Engineer: What is the target, and where is the site?

Analyst: It is a bacterial zinc-binding protein, and the site spans helices and adjoining loops. All structures and outcomes here come from computation, not measurement.

Engineer: The target sequence is: MGSSQNKEEIMADECCAGGSNRMIVWCAGASNVGQMTHQLAVELAGEGQGRLFCLAGIAAHRSGFVRSAKDAEDMLVLDGCPVACAAKILEHVEAPVMNHFVVTEMGVEKAFGEELKREDIDQVKASIRAALAANENPGQ

The starting nanobody, numbered sequentially like the target, is: EVQLVESGGGLVQAGGSLGLSCSASGLTVGDHAIGWYRQAPGKQREFVARIYSDGSTNYADTVKGRFTISRDNAKNTVYLQMNSLKPEDTAVYYCSSFTARLGQYWGQGTLVTVSS

In silico complex, binder last:
Amino acid sequence: MGSSQNKEEIMADECCAGGSNRMIVWCAGASNVGQMTHQLAVELAGEGQGRLFCLAGIAAHRSGFVRSAKDAEDMLVLDGCPVACAAKILEHVEAPVMNHFVVTEMGVEKAFGEELKREDIDQVKASIRAALAANENPGQ
Amino acid sequence: EVQLVESGGGLVQAGGSLGLSCSASGLTVGDHAIGWYRQAPGKQREFVARIYSDGSTNYADTVKGRFTISRDNAKNTVYLQMNSLKPEDTAVYYCSSFTARLGQYWGQGTLVTVSS
């Protein structure tokens, strides 16, 4: 049960990700906030919030990618700014979106050529995690 | 200004049937994917069924063969016919859609209680 080799299981003692059907896509735009969406996606996936999925394949209308996106139970969508390119790609192919976050709406200013700040990443990631937890436990 | 309004929930005996409606305003149901989700007390909201603009559909494995999603474009309404209901189908049922500009839209929900 504590082995790194996971046998199938059991919902009672699983404390980690697994079985999630959430796919994570991100805009990966050129600005700091766009680049931050990639880092956020990687870290959130490593923390069990979903699995990384290729937005470019969806945008190119590759049939397998489009079908996978449309069949998903949930897409976690990260955009850097209000242009919302990732969300618009998903809307265009009619993929379901339950969780959409825009970094500039979460306290980070858009800039070009600037390095990502760890404190901004941590702040935005914490806000995303709190929002995801709230959506999973409504009524409280 | 999108609004989705669910109706048709109620109390039903196990093995029975119930039809839900989702009336839309501010969005044309034939132009968007519209989905049904449900949430039982203390549980995560889960996908039930979805109808796409081209009329194709997708269902959660737990409801396949028992539930049918459909729509009437003239009434701007999406339906969920639920047959062979089980106590584990007890939940608040929501219809939902998404736009990039305004995000995810949810209706207010309609309660379905399946008694054993």
């Amino acid at each position: 049960m504590g082995s790194s080799q996971n046998k199938e299981e059991i919902m009672a003692d699983e404390c980690c990700a697994g079985g999630s059907n959430r796919m994570i896509v991100w805009c990966a735009g050129a600005s700091n906030v766009g680049q931050m969406t990639h880092q956020l996606a990687v870290e959130l996936a490593g923390e069990g919030q979903g699995r990384l999925f290729c937005l470019a394949g969806i945008a190119a209308h590759r049939s397998g990618f489009v079908r996978s996106a449309k069949d998903a139970e949930d897409m976690l969508v990260l955009d850097g700014c209000p242009v919302a390119c990732a969300a618009k790609i998903l809307e265009h192919v009619e993929a379901p979106v339950m969780n959409h976050f825009v970094v500039t709406e979460m306290g980070v200013e858009k800039a070009f050529g600037e390095e990502l700040k760890r404190e901004d990443i941590d702040q935005v990631k914490a806000s995303i995690r709190a929002a995801l937890a709230a959506n999973e436990n409504p009524g409280q | 200004e999108v609004q989705l309004v669910e109706s048709g929930g109620g109390l039903v005996q196990a093995g029975g049937s119930l039809g839900l409606s989702c009336s839309a305003s501010g969005l044309t149901v034939g132009d968007h994917a519209i989905g049904w989700y449900r949430q039982a007390p203390g549980k995560q909201r889960e996908f039930v069924a979805r109808i796409y603009s081209d009329g194709s559909t997708n269902y959660a494995d737990t409801v396949k063969g028992r539930f049918t999603i459909s729509r009437d474009n003239a009434k701007n309404t999406v339906y969920l016919q639920m047959n062979s209901l089980k106590p584990e189908d007890t939940a608040v049922y929501y219809c939902s859609s998404f736009t990039a500009r305004l995000g995810q839209y949810w209706g207010q929900g309609t309660l379905v209680t399946v008694s054993s």

What happens with Thr99 to Tyr and Gln104 to Met, in CDR3?

Analyst: That mutant is a poorer predicted binder, with no reliable pose. Thr99 only grazes the target's Glu91, but Gln104 hydrogen-bonds to the backbone of target Val97 and Met98. Methionine cannot replace those bonds, though either substitution could be responsible.

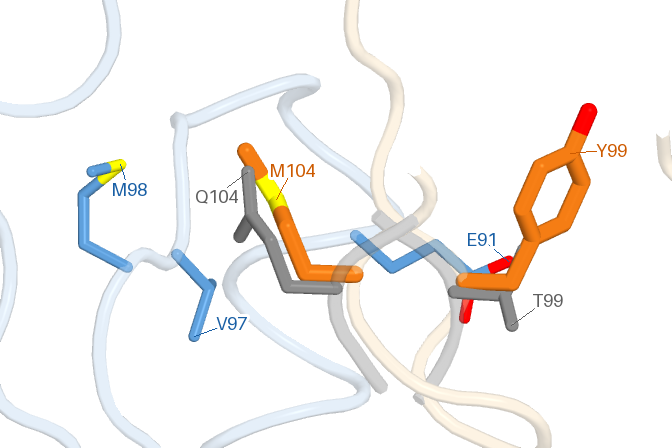
Thr99 to Tyr and Gln104 to Met, with old side chains gray, new ones orange, and target Glu91, Val97 and Met98 blue. Dashes in these pictures mark polar contacts in a single prediction; the text follows the consensus of the predictions, so the two can differ.

Engineer: And Arg50 to Leu, in CDR2?

Analyst: By the model, it is far less likely to bind. Arg50 hydrogen-bonds to the backbone of target Lys70 and Ala72 and rests against Pro96. Leucine's side chain has no donors, which probably explains why no dependable pose emerges.

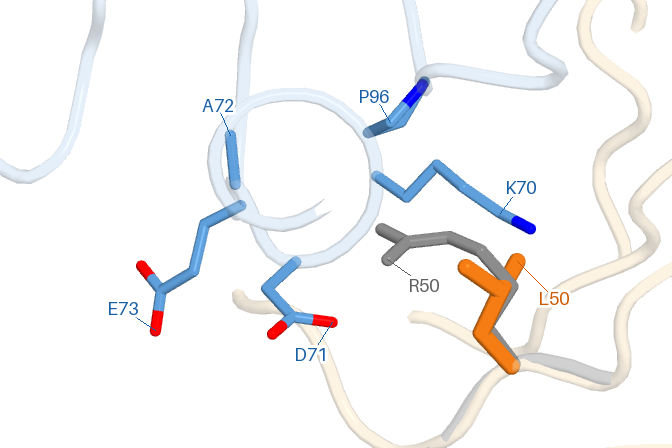
Arg50 to Leu, overlaid on the earlier pose, with target Lys70, Ala72 and Pro96.

Engineer: What about Asn58 to Val, also in CDR2?

Analyst: It is a much poorer predicted binder, with an uncertain placement. Asn58 only brushes target Asp71, so contacts explain little. A branched, nonpolar group may suit that acidic neighbor badly.

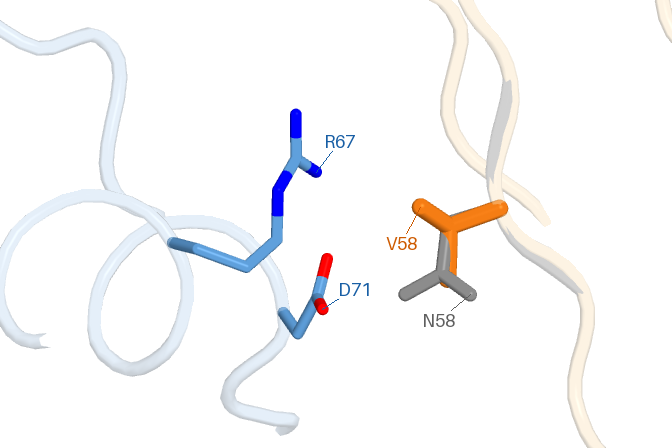
Asn58 to Val, overlaid on the earlier pose, with target Arg67 and Asp71.

Engineer: Suppose His32 to Trp, in CDR1, accompanies Arg50 to Leu?

Analyst: Binding is far less likely, by the model, and the pose is unresolved. His32 hardly reaches target Glu94. Losing Arg50 is damaging enough alone, so tryptophan evidently offers no rescue.

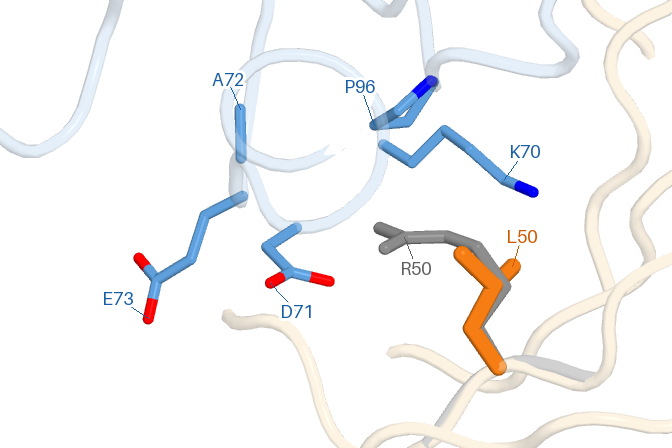
Arg50 to Leu, overlaid on the earlier pose, with target Lys70, Ala72 and Pro96.

Engineer: How do Tyr52 to Phe and Asn58 to Ser fare, in CDR2?

Analyst: Predicted binding is about unchanged, so the incumbent stays. Phenylalanine still lies against target Lys70 but loses tyrosine's bond to its backbone and the contact with Glu94. Gln104 also loses its bond to target Met98. Serine grazes Asp71 as asparagine does, suggesting a small polar residue is tolerated.

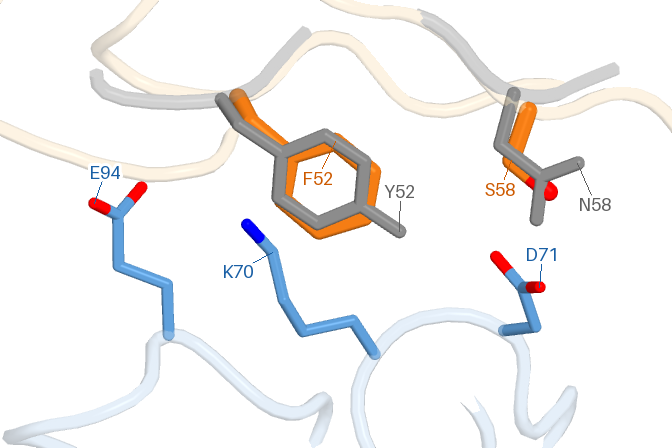
Tyr52 to Phe and Asn58 to Ser, with target Lys70, Asp71 and Glu94.

Engineer: And Tyr52 to Arg with Phe98 to Ala, in CDR2 and CDR3?

Analyst: This is a better predicted binder and becomes the incumbent. Arg52 keeps the bond to target Lys70 and adds a salt bridge to Asp71. Phe98 lies against target Ala87, Val97 and His100, whereas Ala98 touches Met98 and bonds backbone to backbone with Val97.

Elsewhere, the binder's Tyr37 gains a bond to the Glu73 backbone and Asn58 settles against Asp71, while Ser53, Ala100 and Gln104 each lose some contact. Charge pairing and a closer backbone approach may both help, but their effects cannot be separated.

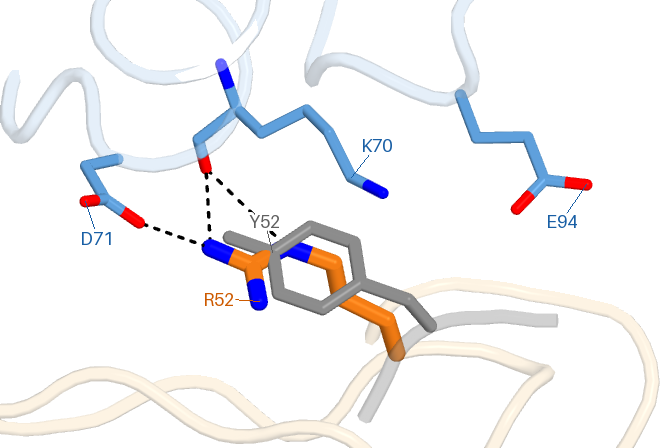
Tyr52 to Arg, with target Lys70, Asp71 and Glu94.

Engineer: What about Arg50 to Glu with Asn58 to Asp?

Analyst: The model makes it far less likely to bind and cannot place it confidently. Arg50's backbone bonds go, and Asn58, now bonded to the backbone of target Asp71, turns acidic. Added negative charge near Asp71 and Glu73 is plausibly repelled.

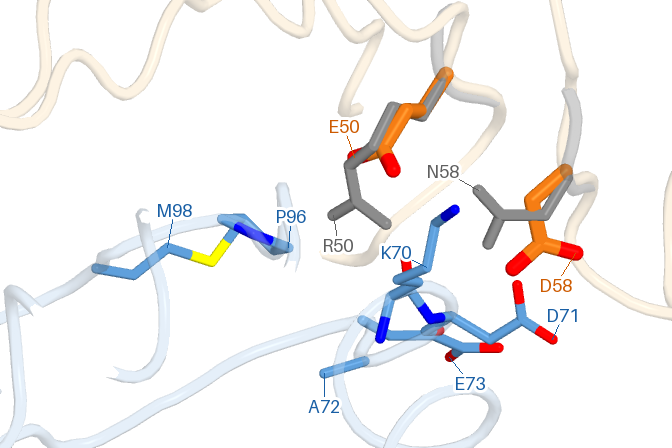
Arg50 to Glu and Asn58 to Asp, overlaid on the earlier pose, with target Asp71 and Glu73.

Engineer: And Asp54 to Phe in CDR2, with Thr99 to Asn?

Analyst: The pair gives a much poorer predicted binder, without a trustworthy pose. Asp54 sits near the like-charged target Glu94, and Thr99 skims Val97. Removing repulsion would seem helpful, so these contacts leave the result unexplained.

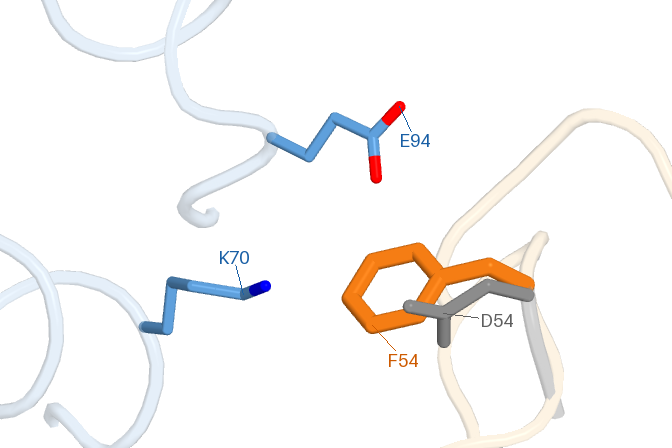
Asp54 to Phe, overlaid on the earlier pose, with target Lys70 and Glu94.

Engineer: What does Asp31 to Thr do, in CDR1?

Analyst: It is far more likely to bind, by the model, and takes over as incumbent. Neither residue makes steady contact with the target. Nearby Ala33, however, now rests against target Glu94 and bonds to it through its backbone, although Arg52 comes near the like-charged Lys70. The effect looks indirect, perhaps from a reshaped loop or less negative charge facing an acidic site.

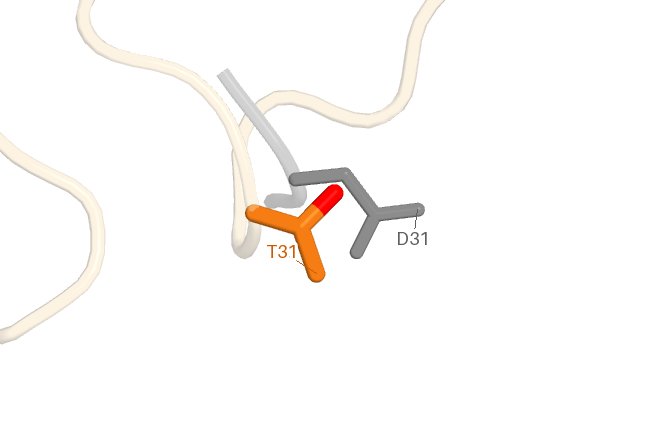
Asp31 to Thr, with no target residue close enough to draw.

Engineer: And Gln104 to Tyr?

Analyst: Predicted binding is much poorer, and no clear pose forms. In the incumbent, Gln104 lies against target Met98 and bonds to the Asn99 backbone. A rigid ring probably cannot reproduce that slender amide's fit.

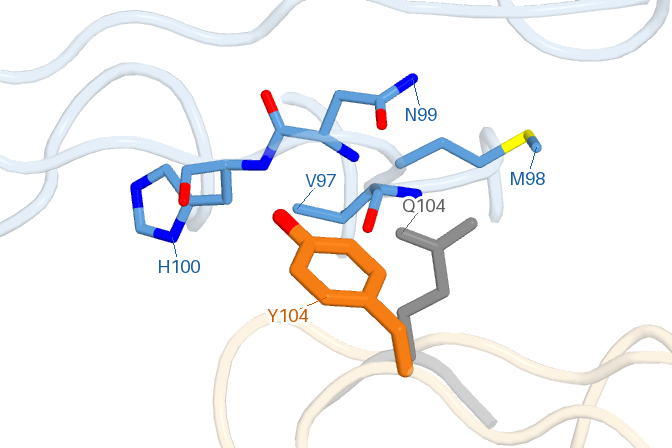
Gln104 to Tyr, overlaid on the earlier pose, with target Met98 and Asn99.

Engineer: How about Arg50 to Tyr with Arg52 to Lys?

Analyst: This mutant is far less likely to bind, by the model, and its placement is uncertain. The arginines hold the target's stretch from Lys70 to Ala72. Lysine keeps the charge, but neither replacement has arginine's broad array of donors, which may matter here.

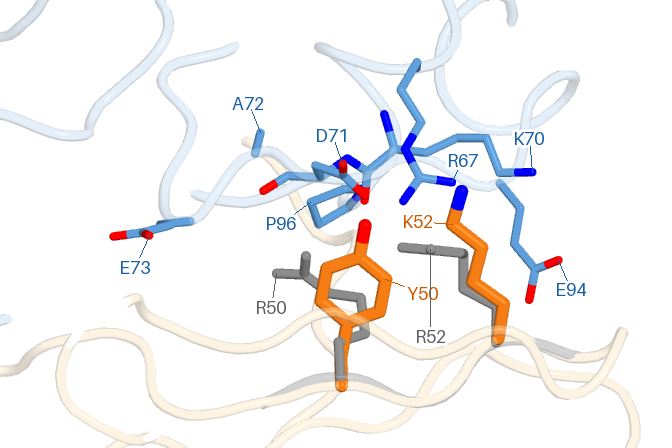
Arg50 to Tyr and Arg52 to Lys, overlaid on the earlier pose, with target Lys70, Asp71 and Ala72.

Engineer: And Thr99 to Phe?

Analyst: It is a far poorer predicted binder. Threonine grazes target Glu91 and Val97, phenylalanine only Val97. Ala33 loses its hold on target Glu94, and Ala100 leaves Ala87, suggesting the ring disturbs neighboring loops.

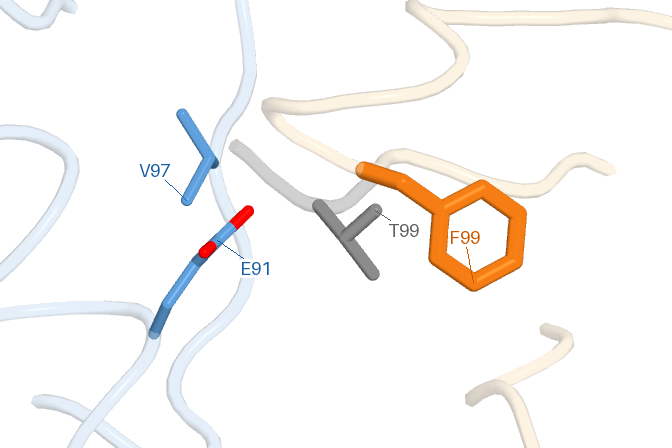
Thr99 to Phe, with target Glu91 and Val97.

Engineer: What about Ser53 to Pro, in CDR2?

Analyst: The model rates it less likely to bind. Ser53 bonds to target Glu94 through both backbone and side chain. Proline, lacking the amide hydrogen and hydroxyl, makes no steady contact. Ala33 also loses Glu94, and Tyr37 parts from target Met98.

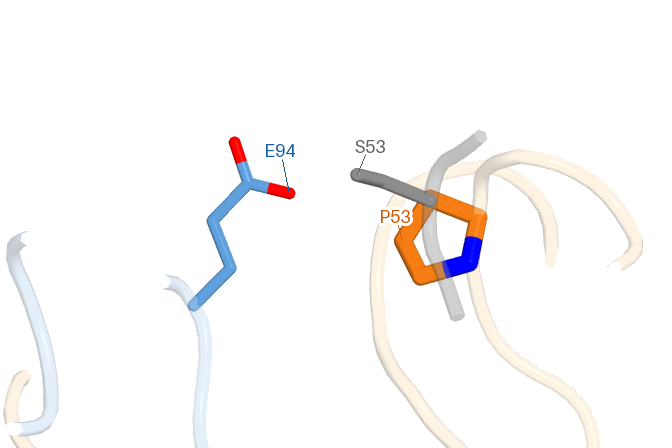
Ser53 to Pro, with target Glu94.

Engineer: And Asn58 to Met with Gln104 to Tyr?

Analyst: That is a much poorer predicted binder, lacking a reliable pose. Both amides that bond to the target's backbone, at Asp71 and Asn99, are gone. Tyr104 is harmful alone, so methionine's share is unknown.

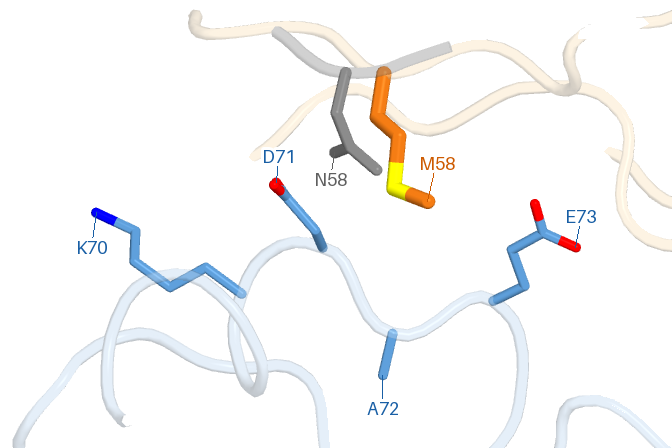
Asn58 to Met, with target Lys70, Asp71, Ala72 and Glu73.

Engineer: What of Arg50 to Met with Asn58 to His?

Analyst: By the model, binding is far less likely, with no settled pose. Methionine is long but cannot supply Arg50's bonds to target Lys70 and Ala72. Histidine may also fit Asp71 less well than asparagine.

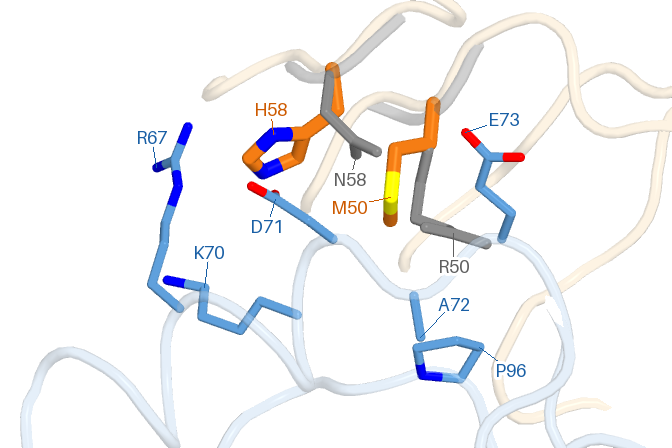
Arg50 to Met and Asn58 to His, overlaid on the earlier pose, with target Lys70, Asp71 and Ala72.

Engineer: And Ala33 to Lys in CDR1, with Asn58 to Gly?

Analyst: The result is a far poorer predicted binder whose pose is doubtful. Ala33 sits snugly against target Glu94, where lysine may be too large despite its complementary charge. Glycine removes the side chain that meets Asp71. Either could be the cause.

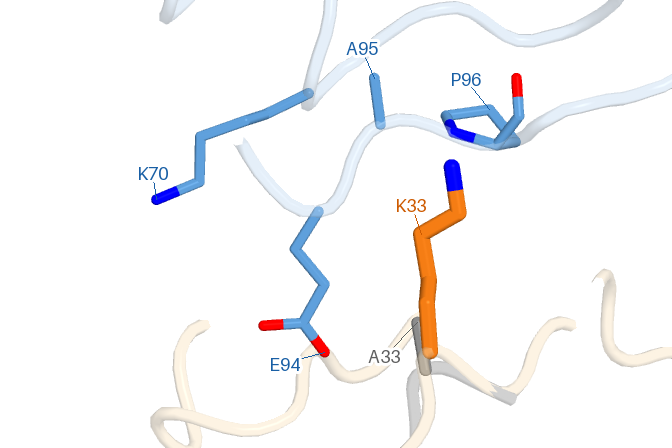
Ala33 to Lys, overlaid on the earlier pose, with target Lys70, Glu94 and Pro96.

Engineer: How does Arg52 to Tyr with Ser53 to Thr fare?

Analyst: It is much less likely to bind, by the model. Tyrosine keeps the bond to target Lys70 but forfeits the Asp71 salt bridge and the Glu94 contact. Threonine retains serine's bonds and presses against Glu94, while Ala33 loses that residue. New contacts with target Asn135 and Pro96 do not compensate. The lost salt bridge is a plausible cause, though it is not isolated.

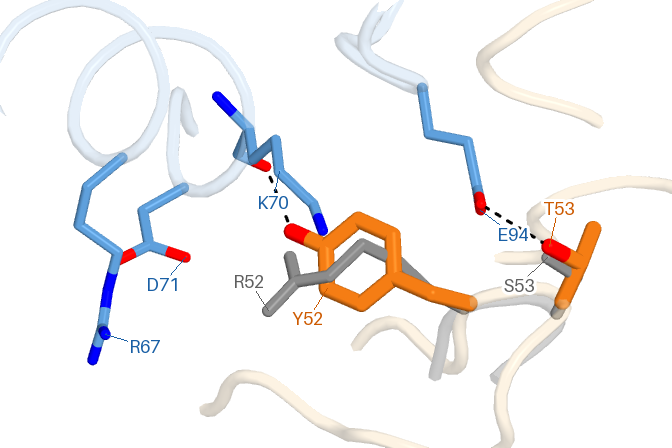
Arg52 to Tyr and Ser53 to Thr, with target Lys70, Asp71 and Glu94.

Engineer: Which design is best overall?

Analyst: The one carrying Asp31 to Thr, Tyr52 to Arg and Phe98 to Ala, a far better predicted binder than the start, with a confidently modelled interface.

Its sequence is: EVQLVESGGGLVQAGGSLGLSCSASGLTVGTHAIGWYRQAPGKQREFVARIRSDGSTNYADTVKGRFTISRDNAKNTVYLQMNSLKPEDTAVYYCSSATARLGQYWGQGTLVTVSS

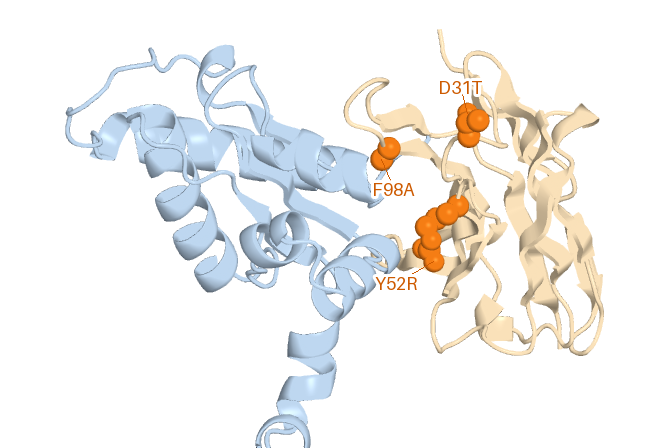
The final complex, target pale blue and binder pale orange, with changed side chains as orange spheres.

Engineer: So what does this target want from a binder?

Analyst: The predictions favor hydrogen bonds to its exposed backbone and positive charge beside Asp71. That means arginines at binder positions 50 and 52, asparagine at 58 and glutamine at 104. Small residues at 33 and 53 meet target Glu94, and alanine at 98 sits close to Val97. Neutral threonine is preferred to aspartate at 31.

Framework Tyr37 and Trp106 cover target Met98, Phe47 meets Glu73, and Gln39 and Arg45 reach the region from Asn135 to Pro138, though no mutant tests these.

The predictions argue against replacing Arg50, or placing valine at 58, proline at 53, or aromatic rings at 99 and 104.